# Design review: a minibinder against a Lactobacillaceae BFN domain-containing protein

Target, a BFN domain-containing protein from Lactobacillaceae: MKQVAGTILSIDDGTPSFLVTVDQATGKYGFFNTTVSEDKTALASVLDELHNDLAIDLESLRLSELTTCELDAENISLFVFDHVQVDASLESKASAHGLAFVQGNKLHELFHDVKFDAAPVFD

Starting minibinder: SRKEEILRDVLRLVQRAEDMTLEEKLDTVVVYVLLRIDGFEADQNSGEFRASLGKRIKEFFDALAAGDIDRNIEIFLDVYREVN

Every structure here is predicted, and every binding outcome is computed from those structures rather than measured.

## Helix 2 and the neighboring target surface

The D27H mutant is predicted to bind less tightly than the starting design, which serves as the reference until a better design replaces it. Asp27, in the binder's second helix, rests against target Thr41. With histidine there, the binder has no reliable placement on the target. The bulkier ring or the lost negative charge may be responsible.

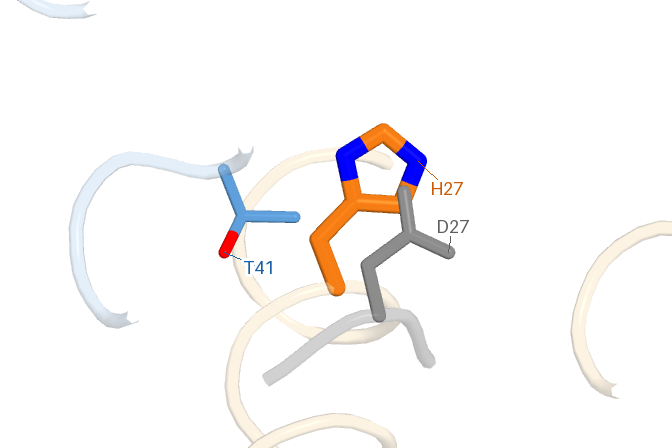
D27H beside target Thr41, with the old side chain in gray, the new one in orange and the target's residues in blue. In every panel, a dashed line is a polar contact in that particular model; the text counts only contacts that most of the models share.

In the presence of R36D, predicted binding appears greatly diminished. Binder Arg36 only brushes target Glu59, Leu61 and Arg62, yet the mutant's position on the target becomes uncertain. A carboxylate near Glu59 could be repelled, but such light contacts do not explain so large a loss.

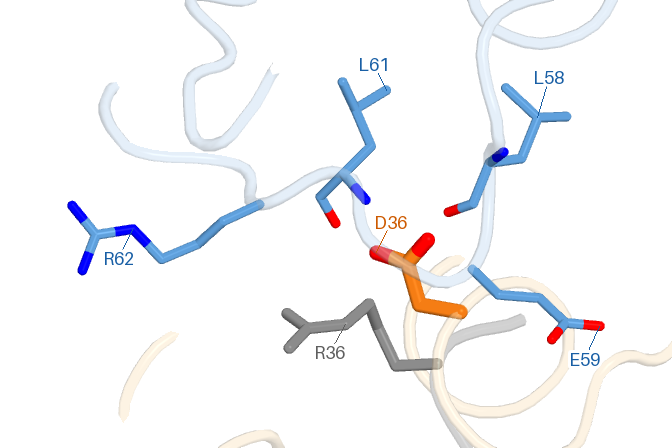
R36D laid onto the reference pose, near target Leu58, Glu59, Leu61 and Arg62.

For R36N, the computed verdict is strongly unfavorable. Neutral asparagine also leaves the binder without a dependable placement, so added negative charge cannot be the whole problem. Arginine's length or positive charge may matter beside target Glu59.

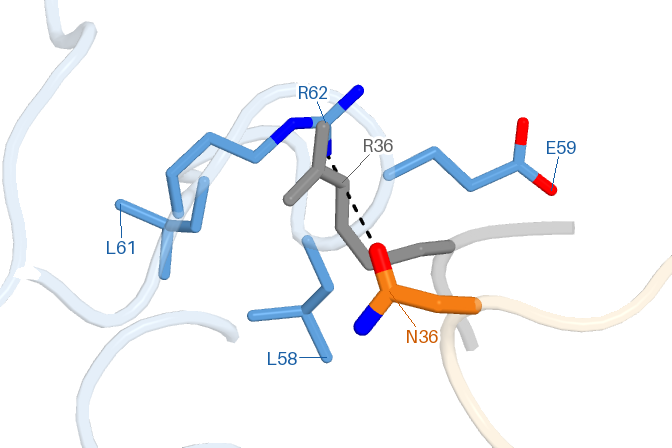
R36N with target Leu58, Glu59, Leu61 and Arg62.

The R36Y mutant is predicted to bind far less tightly than the reference. Tyrosine is large and can form hydrogen bonds, but again no convincing complex emerges. With acidic, neutral polar and aromatic replacements all faring badly, the position seems to need something more particular to arginine than bulk.

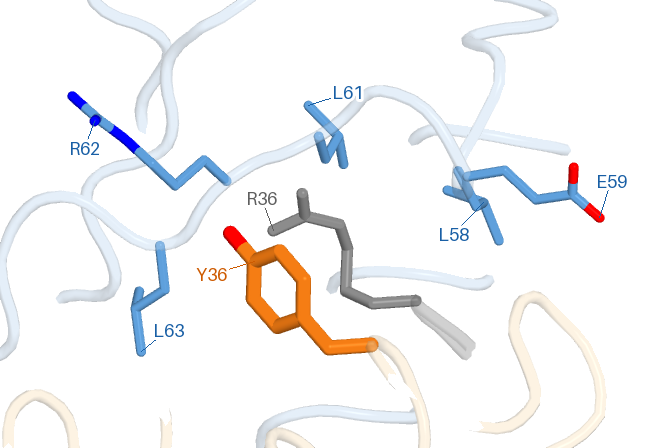
R36Y among target Leu58, Glu59, Leu61, Arg62 and Leu63.

## Contacts along the target's strands

With D19T present, modelled binding appears unaffected. Asp19, in the loop between the binder's first two helices, grazes target Thr68, whereas threonine packs against it. The closer contact brings no clear benefit, so the mutation is not kept.

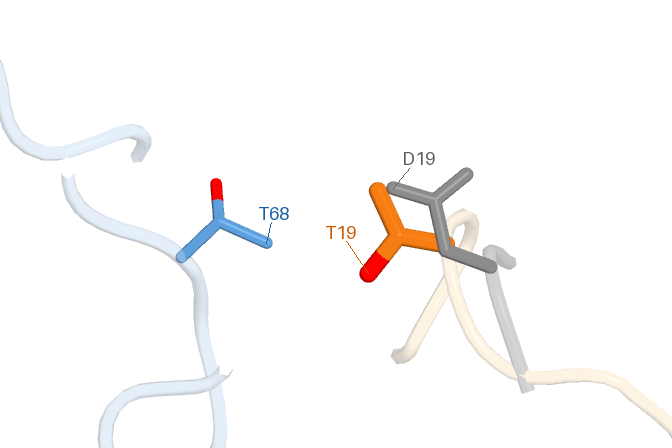
D19T next to target Thr68.

Looking at Y32L, the predicted effect is strongly unfavorable. Binder Tyr32 lays its ring against target Leu43 and Leu63 and forms a hydrogen bond to the Leu63 backbone. The mutant cannot be placed with confidence. Leucine remains hydrophobic but lacks both ring and hydroxyl, which suggests that this site needs tyrosine's reach, its hydrogen bond, or both.

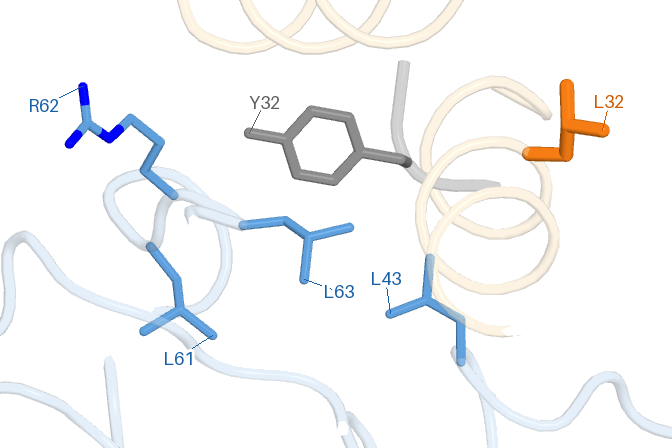
Y32L overlaid on the reference pose, with target Leu43, Leu61, Arg62 and Leu63.

The R16N mutant is expected to bind much more weakly than the reference. Arg16, in binder helix 1, forms a salt bridge with target Glu65, which short, uncharged asparagine cannot make. The mutant gives no trustworthy complex, however, so the loss cannot be pinned on that bridge rather than on some effect of asparagine itself.

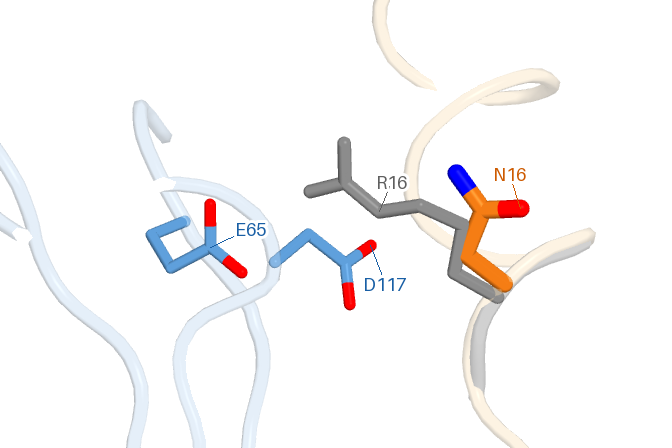
R16N laid onto the reference pose, near target Glu65 and Asp117.

## Helix 3 and the loop after helix 1

In the presence of F40Y, predicted binding appears enhanced, and this mutant becomes the reference. Phe40, in binder helix 3, has no consistent contact with the target. Tyr40 forms a hydrogen bond to target Asp48, packs against His51 and Leu58, and makes a backbone hydrogen bond with Glu59. A polar tip plausibly suits this partly charged surface better than a bare ring, letting the whole residue settle against it.

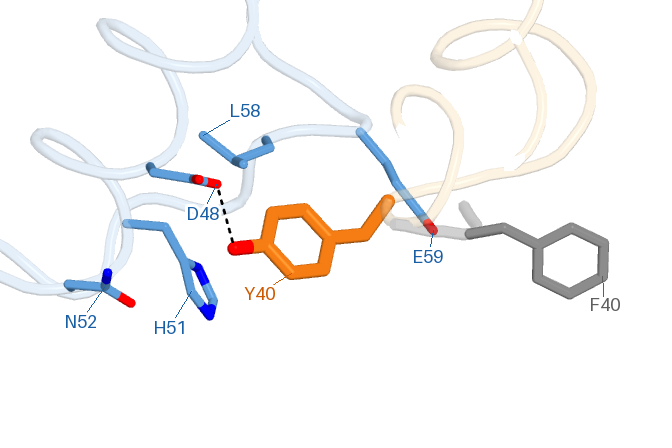
F40Y with target Asp48, His51, Asn52, Leu58 and Glu59.

For D19N together with L53F, the computed verdict is favorable, and both mutations are carried forward. Binder Asp19 only skims target Thr68 and Asn75, while Asn19 packs against Thr68 and forms a hydrogen bond to Ser77. Binder Arg36 also gains a hydrogen bond to the backbone of target Glu59. Binder position 53 makes no lasting target contact with either side chain. The contacts point to Asn19, whose amide can donate as well as accept hydrogen bonds, but this pair alone cannot assign the credit.

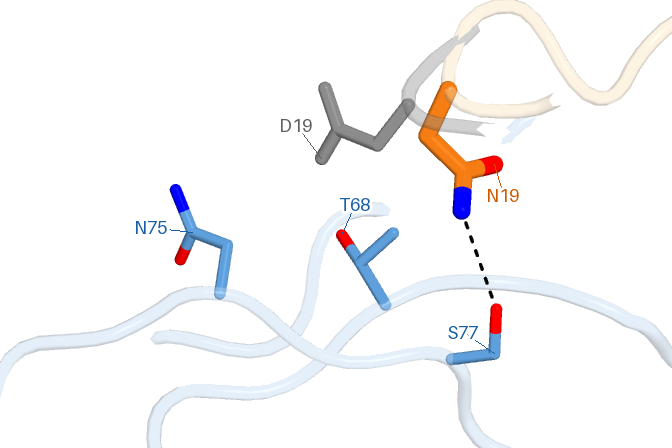
D19N beside target Thr68, Asn75 and Ser77.

## Side chains across the three helices

The mutant carrying D27E and R36A is predicted to bind far less tightly than the reference. Glu27 preserves the contact with target Thr41, but Ala36 loses arginine's hydrogen bond to the Glu59 backbone. Elsewhere, binder Arg16 gains a salt bridge with target Asp117, binder Met20 meets target Phe79, and binder Asp43 approaches the like-charged target Asp48. Earlier results at position 36 make R36A the likelier cause, although its effect is not isolated.

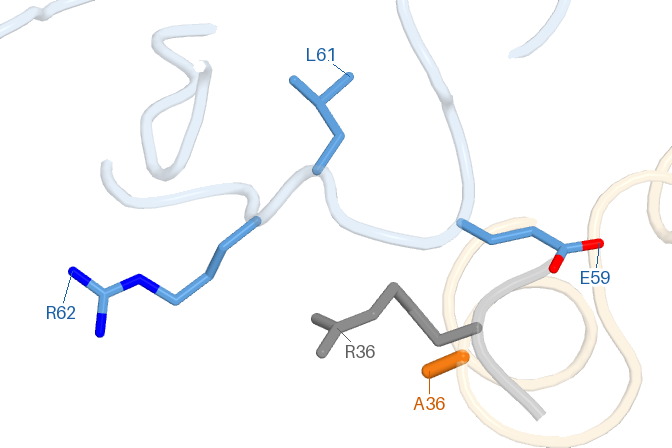
R36A near target Glu59, Leu61 and Arg62.

With F53L, modelled binding appears essentially unchanged, and the reference keeps Phe53. Neither residue makes steady contact with the target, though binder Asp43 again moves close to target Asp48. Because this reversion leaves Asn19 in place, it suggests that D19N supplies most of the earlier pair's gain.

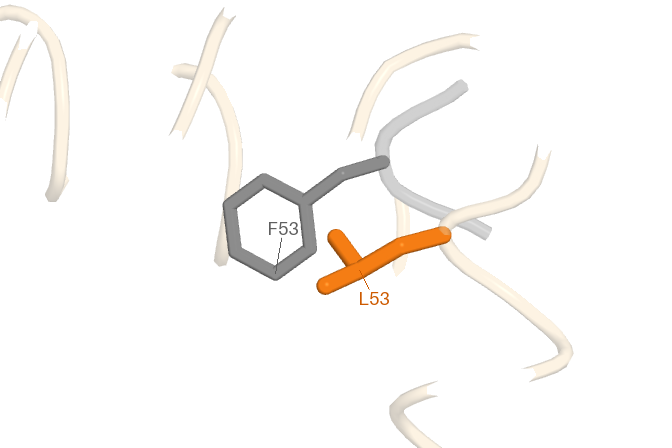
F53L, with no target residue close enough to be drawn.

Looking at L13N combined with R36S, the prediction is strongly unfavorable. In the reference, binder Leu13 lies across target Leu63, Ser64 and Glu65, and binder Arg36 bonds to the backbone of target Glu59. The mutant has no well-defined position on the target. Either making a hydrophobic contact polar or removing the arginine could account for this.

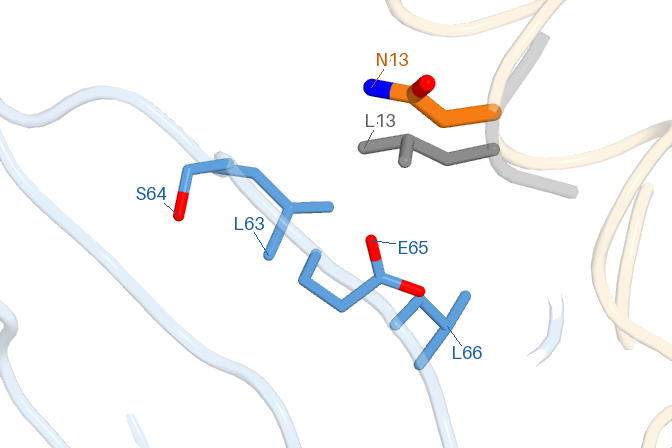
L13N superimposed on the reference pose, with target Leu63, Ser64, Glu65 and Leu66.

The D43V mutant is predicted to bind far more tightly than the reference and replaces it. Binder Asp43 lightly touches target Lys40 and Ala44, and Val43 only brushes Ala44, so direct packing explains little. A likelier reason is the removal of a negative charge that approaches target Asp48 in some earlier mutants.

Helix 2 contacts shift too. Binder Leu35 picks up packing against target Leu47 and Glu59, while binder Arg36 gives up its bond to the Glu59 backbone and sits near the positive target Arg62. That hydrogen bond therefore seems not to be the reason arginine is favored.

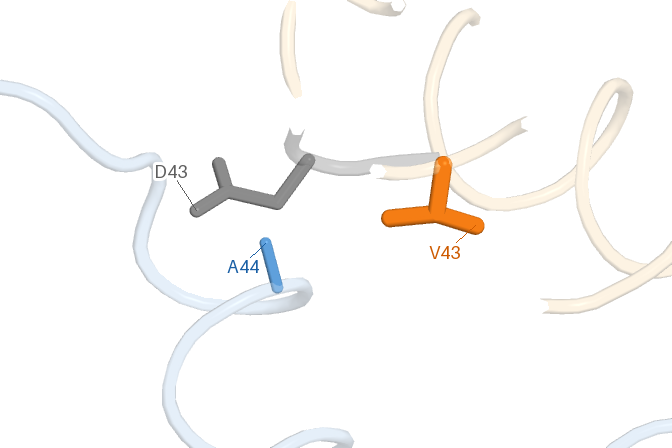
D43V beside target Ala44, with the old binder laid onto the new pose.

## The packing face of helix 2

In the presence of L35P, computed binding appears sharply diminished. Binder Leu35 packs against target Leu47, Leu58 and Glu59, whereas proline keeps only a slight contact with Glu59. Binder Tyr40 also loses target His51. New contacts, from binder Thr28 to target Leu43 and from binder Arg36 to the backbones of target Leu58 and Leu61, do not compensate. Proline probably leaves a hydrophobic patch uncovered and, lacking a backbone amide hydrogen, may also distort the helix.

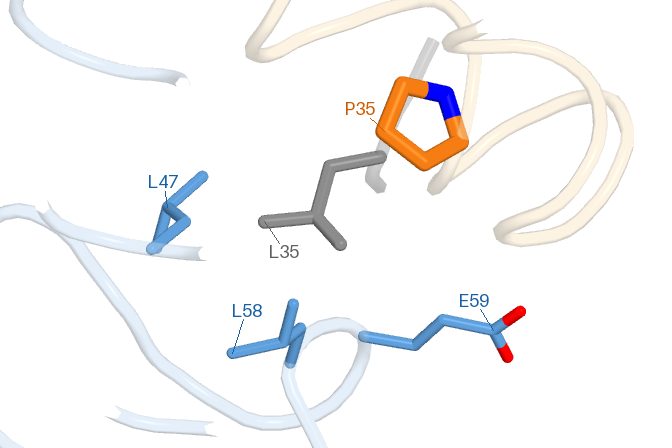
L35P with target Leu47, Leu58 and Glu59.

For D27E paired with T28K, the predicted verdict is strongly unfavorable. Binder Asp27 rests on target Thr41, and binder Thr28 sits at the edge of target Leu43 and Phe79. The mutant's placement is unreliable. A long, charged lysine may fit poorly beside those hydrophobic residues, but D27E is never tested alone and may share the blame.

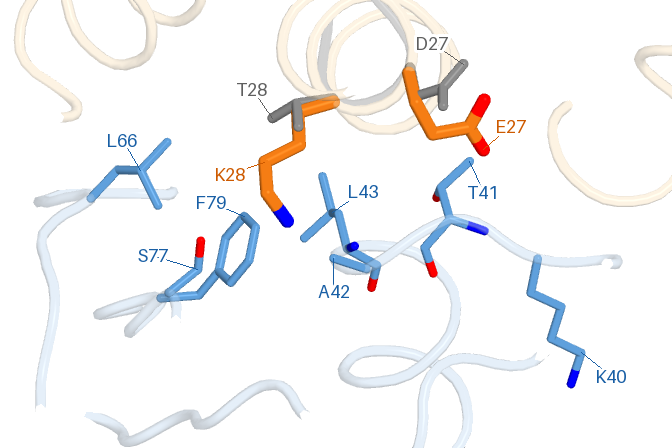
D27E and T28K laid onto the reference pose, with target residues including Thr41, Leu43 and Phe79.

## The flanking contacts of helices 3 and 1

The Y40Q mutant is predicted to bind about as tightly as the reference, which keeps Tyr40. Glutamine loses the hydrogen bond and packing with target Asp48. It retains the contacts with target His51 and Leu58 and the backbone hydrogen bond with Glu59, and adds packing against Glu59. In this background, neither the ring nor the Asp48 bond seems essential, and a long side chain with a polar end may suffice.

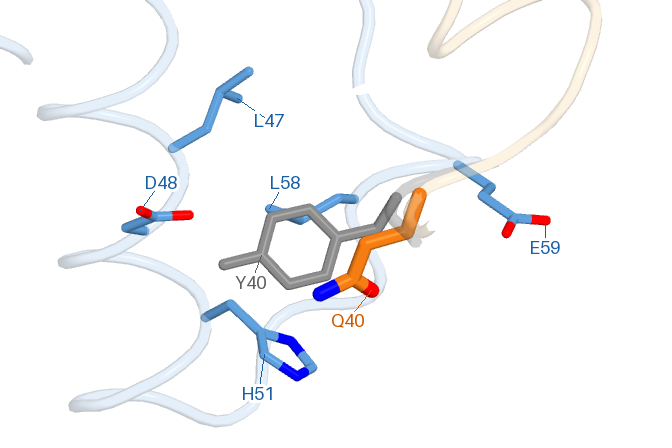
Y40Q among target Leu47, Asp48, His51, Leu58 and Glu59.

With R16P present, modelled binding appears unaffected, and the mutation is not adopted. The salt bridge with target Glu65 disappears, binder Ala17 loses target Leu66, and binder Thr28 gains contact with target Leu43. The bridge thus looks dispensable here. The contacts do not explain why proline is tolerated when asparagine, tried in the starting design, is not.

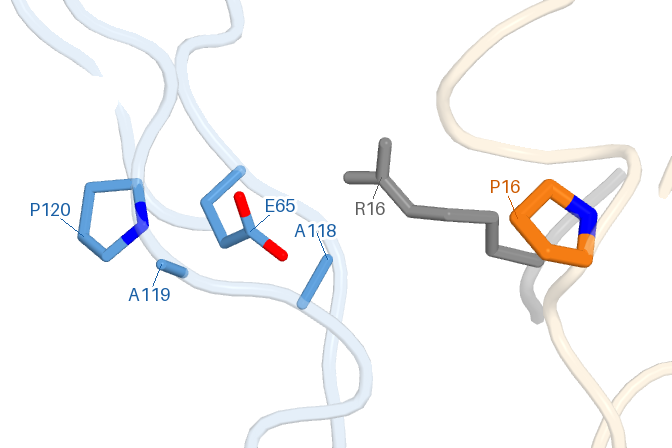
R16P near target Glu65, Ala118, Ala119 and Pro120.

Looking at L13F, the computed verdict is neutral, so Leu13 stays. Phenylalanine covers target Leu63, Ser64 and Glu65 as leucine does, and also reaches Leu66. Binder Thr28 gains contact with target Phe79, while binder Leu35 loses target Glu59. This strand appears to accommodate a larger hydrophobic residue without rewarding it.

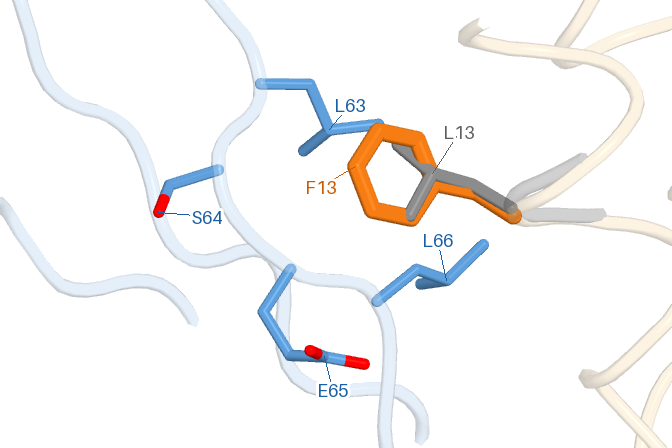
L13F against target Leu63, Ser64, Glu65 and Leu66.

## The whole interface

The best design overall carries D19N, F40Y, D43V and L53F. It is predicted to bind far better than the starting design, and its interface is modelled with confidence.

Final sequence: SRKEEILRDVLRLVQRAENMTLEEKLDTVVVYVLLRIDGYEAVQNSGEFRASFGKRIKEFFDALAAGDIDRNIEIFLDVYREVN

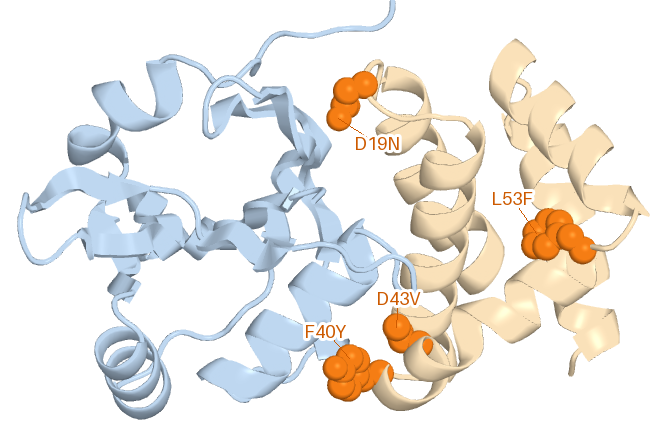
The final complex, with the target in pale blue, the binder in pale orange and the side chains that differ from the start as orange spheres.

The predictions favor a binder whose second helix covers the target's exposed leucines. That means tyrosine at position 32, packing against target Leu43 and Leu63 and bonding to the Leu63 backbone, and leucine at 35 against target Leu47 and Leu58. Arginine is strongly preferred at binder position 36, although its contacts do not show why, and aspartate is preferred to histidine at 27. Binder Ala17 and Met20 against target Leu66, Val31 against target Leu43, and the Glu24 salt bridge to target Lys2 also belong to the interface, but are untested by mutation.

Around that center, the predictions favor asparagine at binder position 19, within reach of target Ser77, and a polar-tipped tyrosine or glutamine at 40. Uncharged valine is much preferred to aspartate at binder position 43. Position 13 accepts either leucine or phenylalanine, as does 53, which makes no steady target contact. Position 16 can do without its salt bridge, though asparagine there is disfavored.

The changes to avoid, on these predictions, are replacing binder Arg36, trimming Tyr32 to leucine, putting proline at 35 and leaving an acidic residue at 43 near target Asp48. Lysine at binder position 28 and asparagine at 13 are also suspect, although each is seen only alongside another mutation.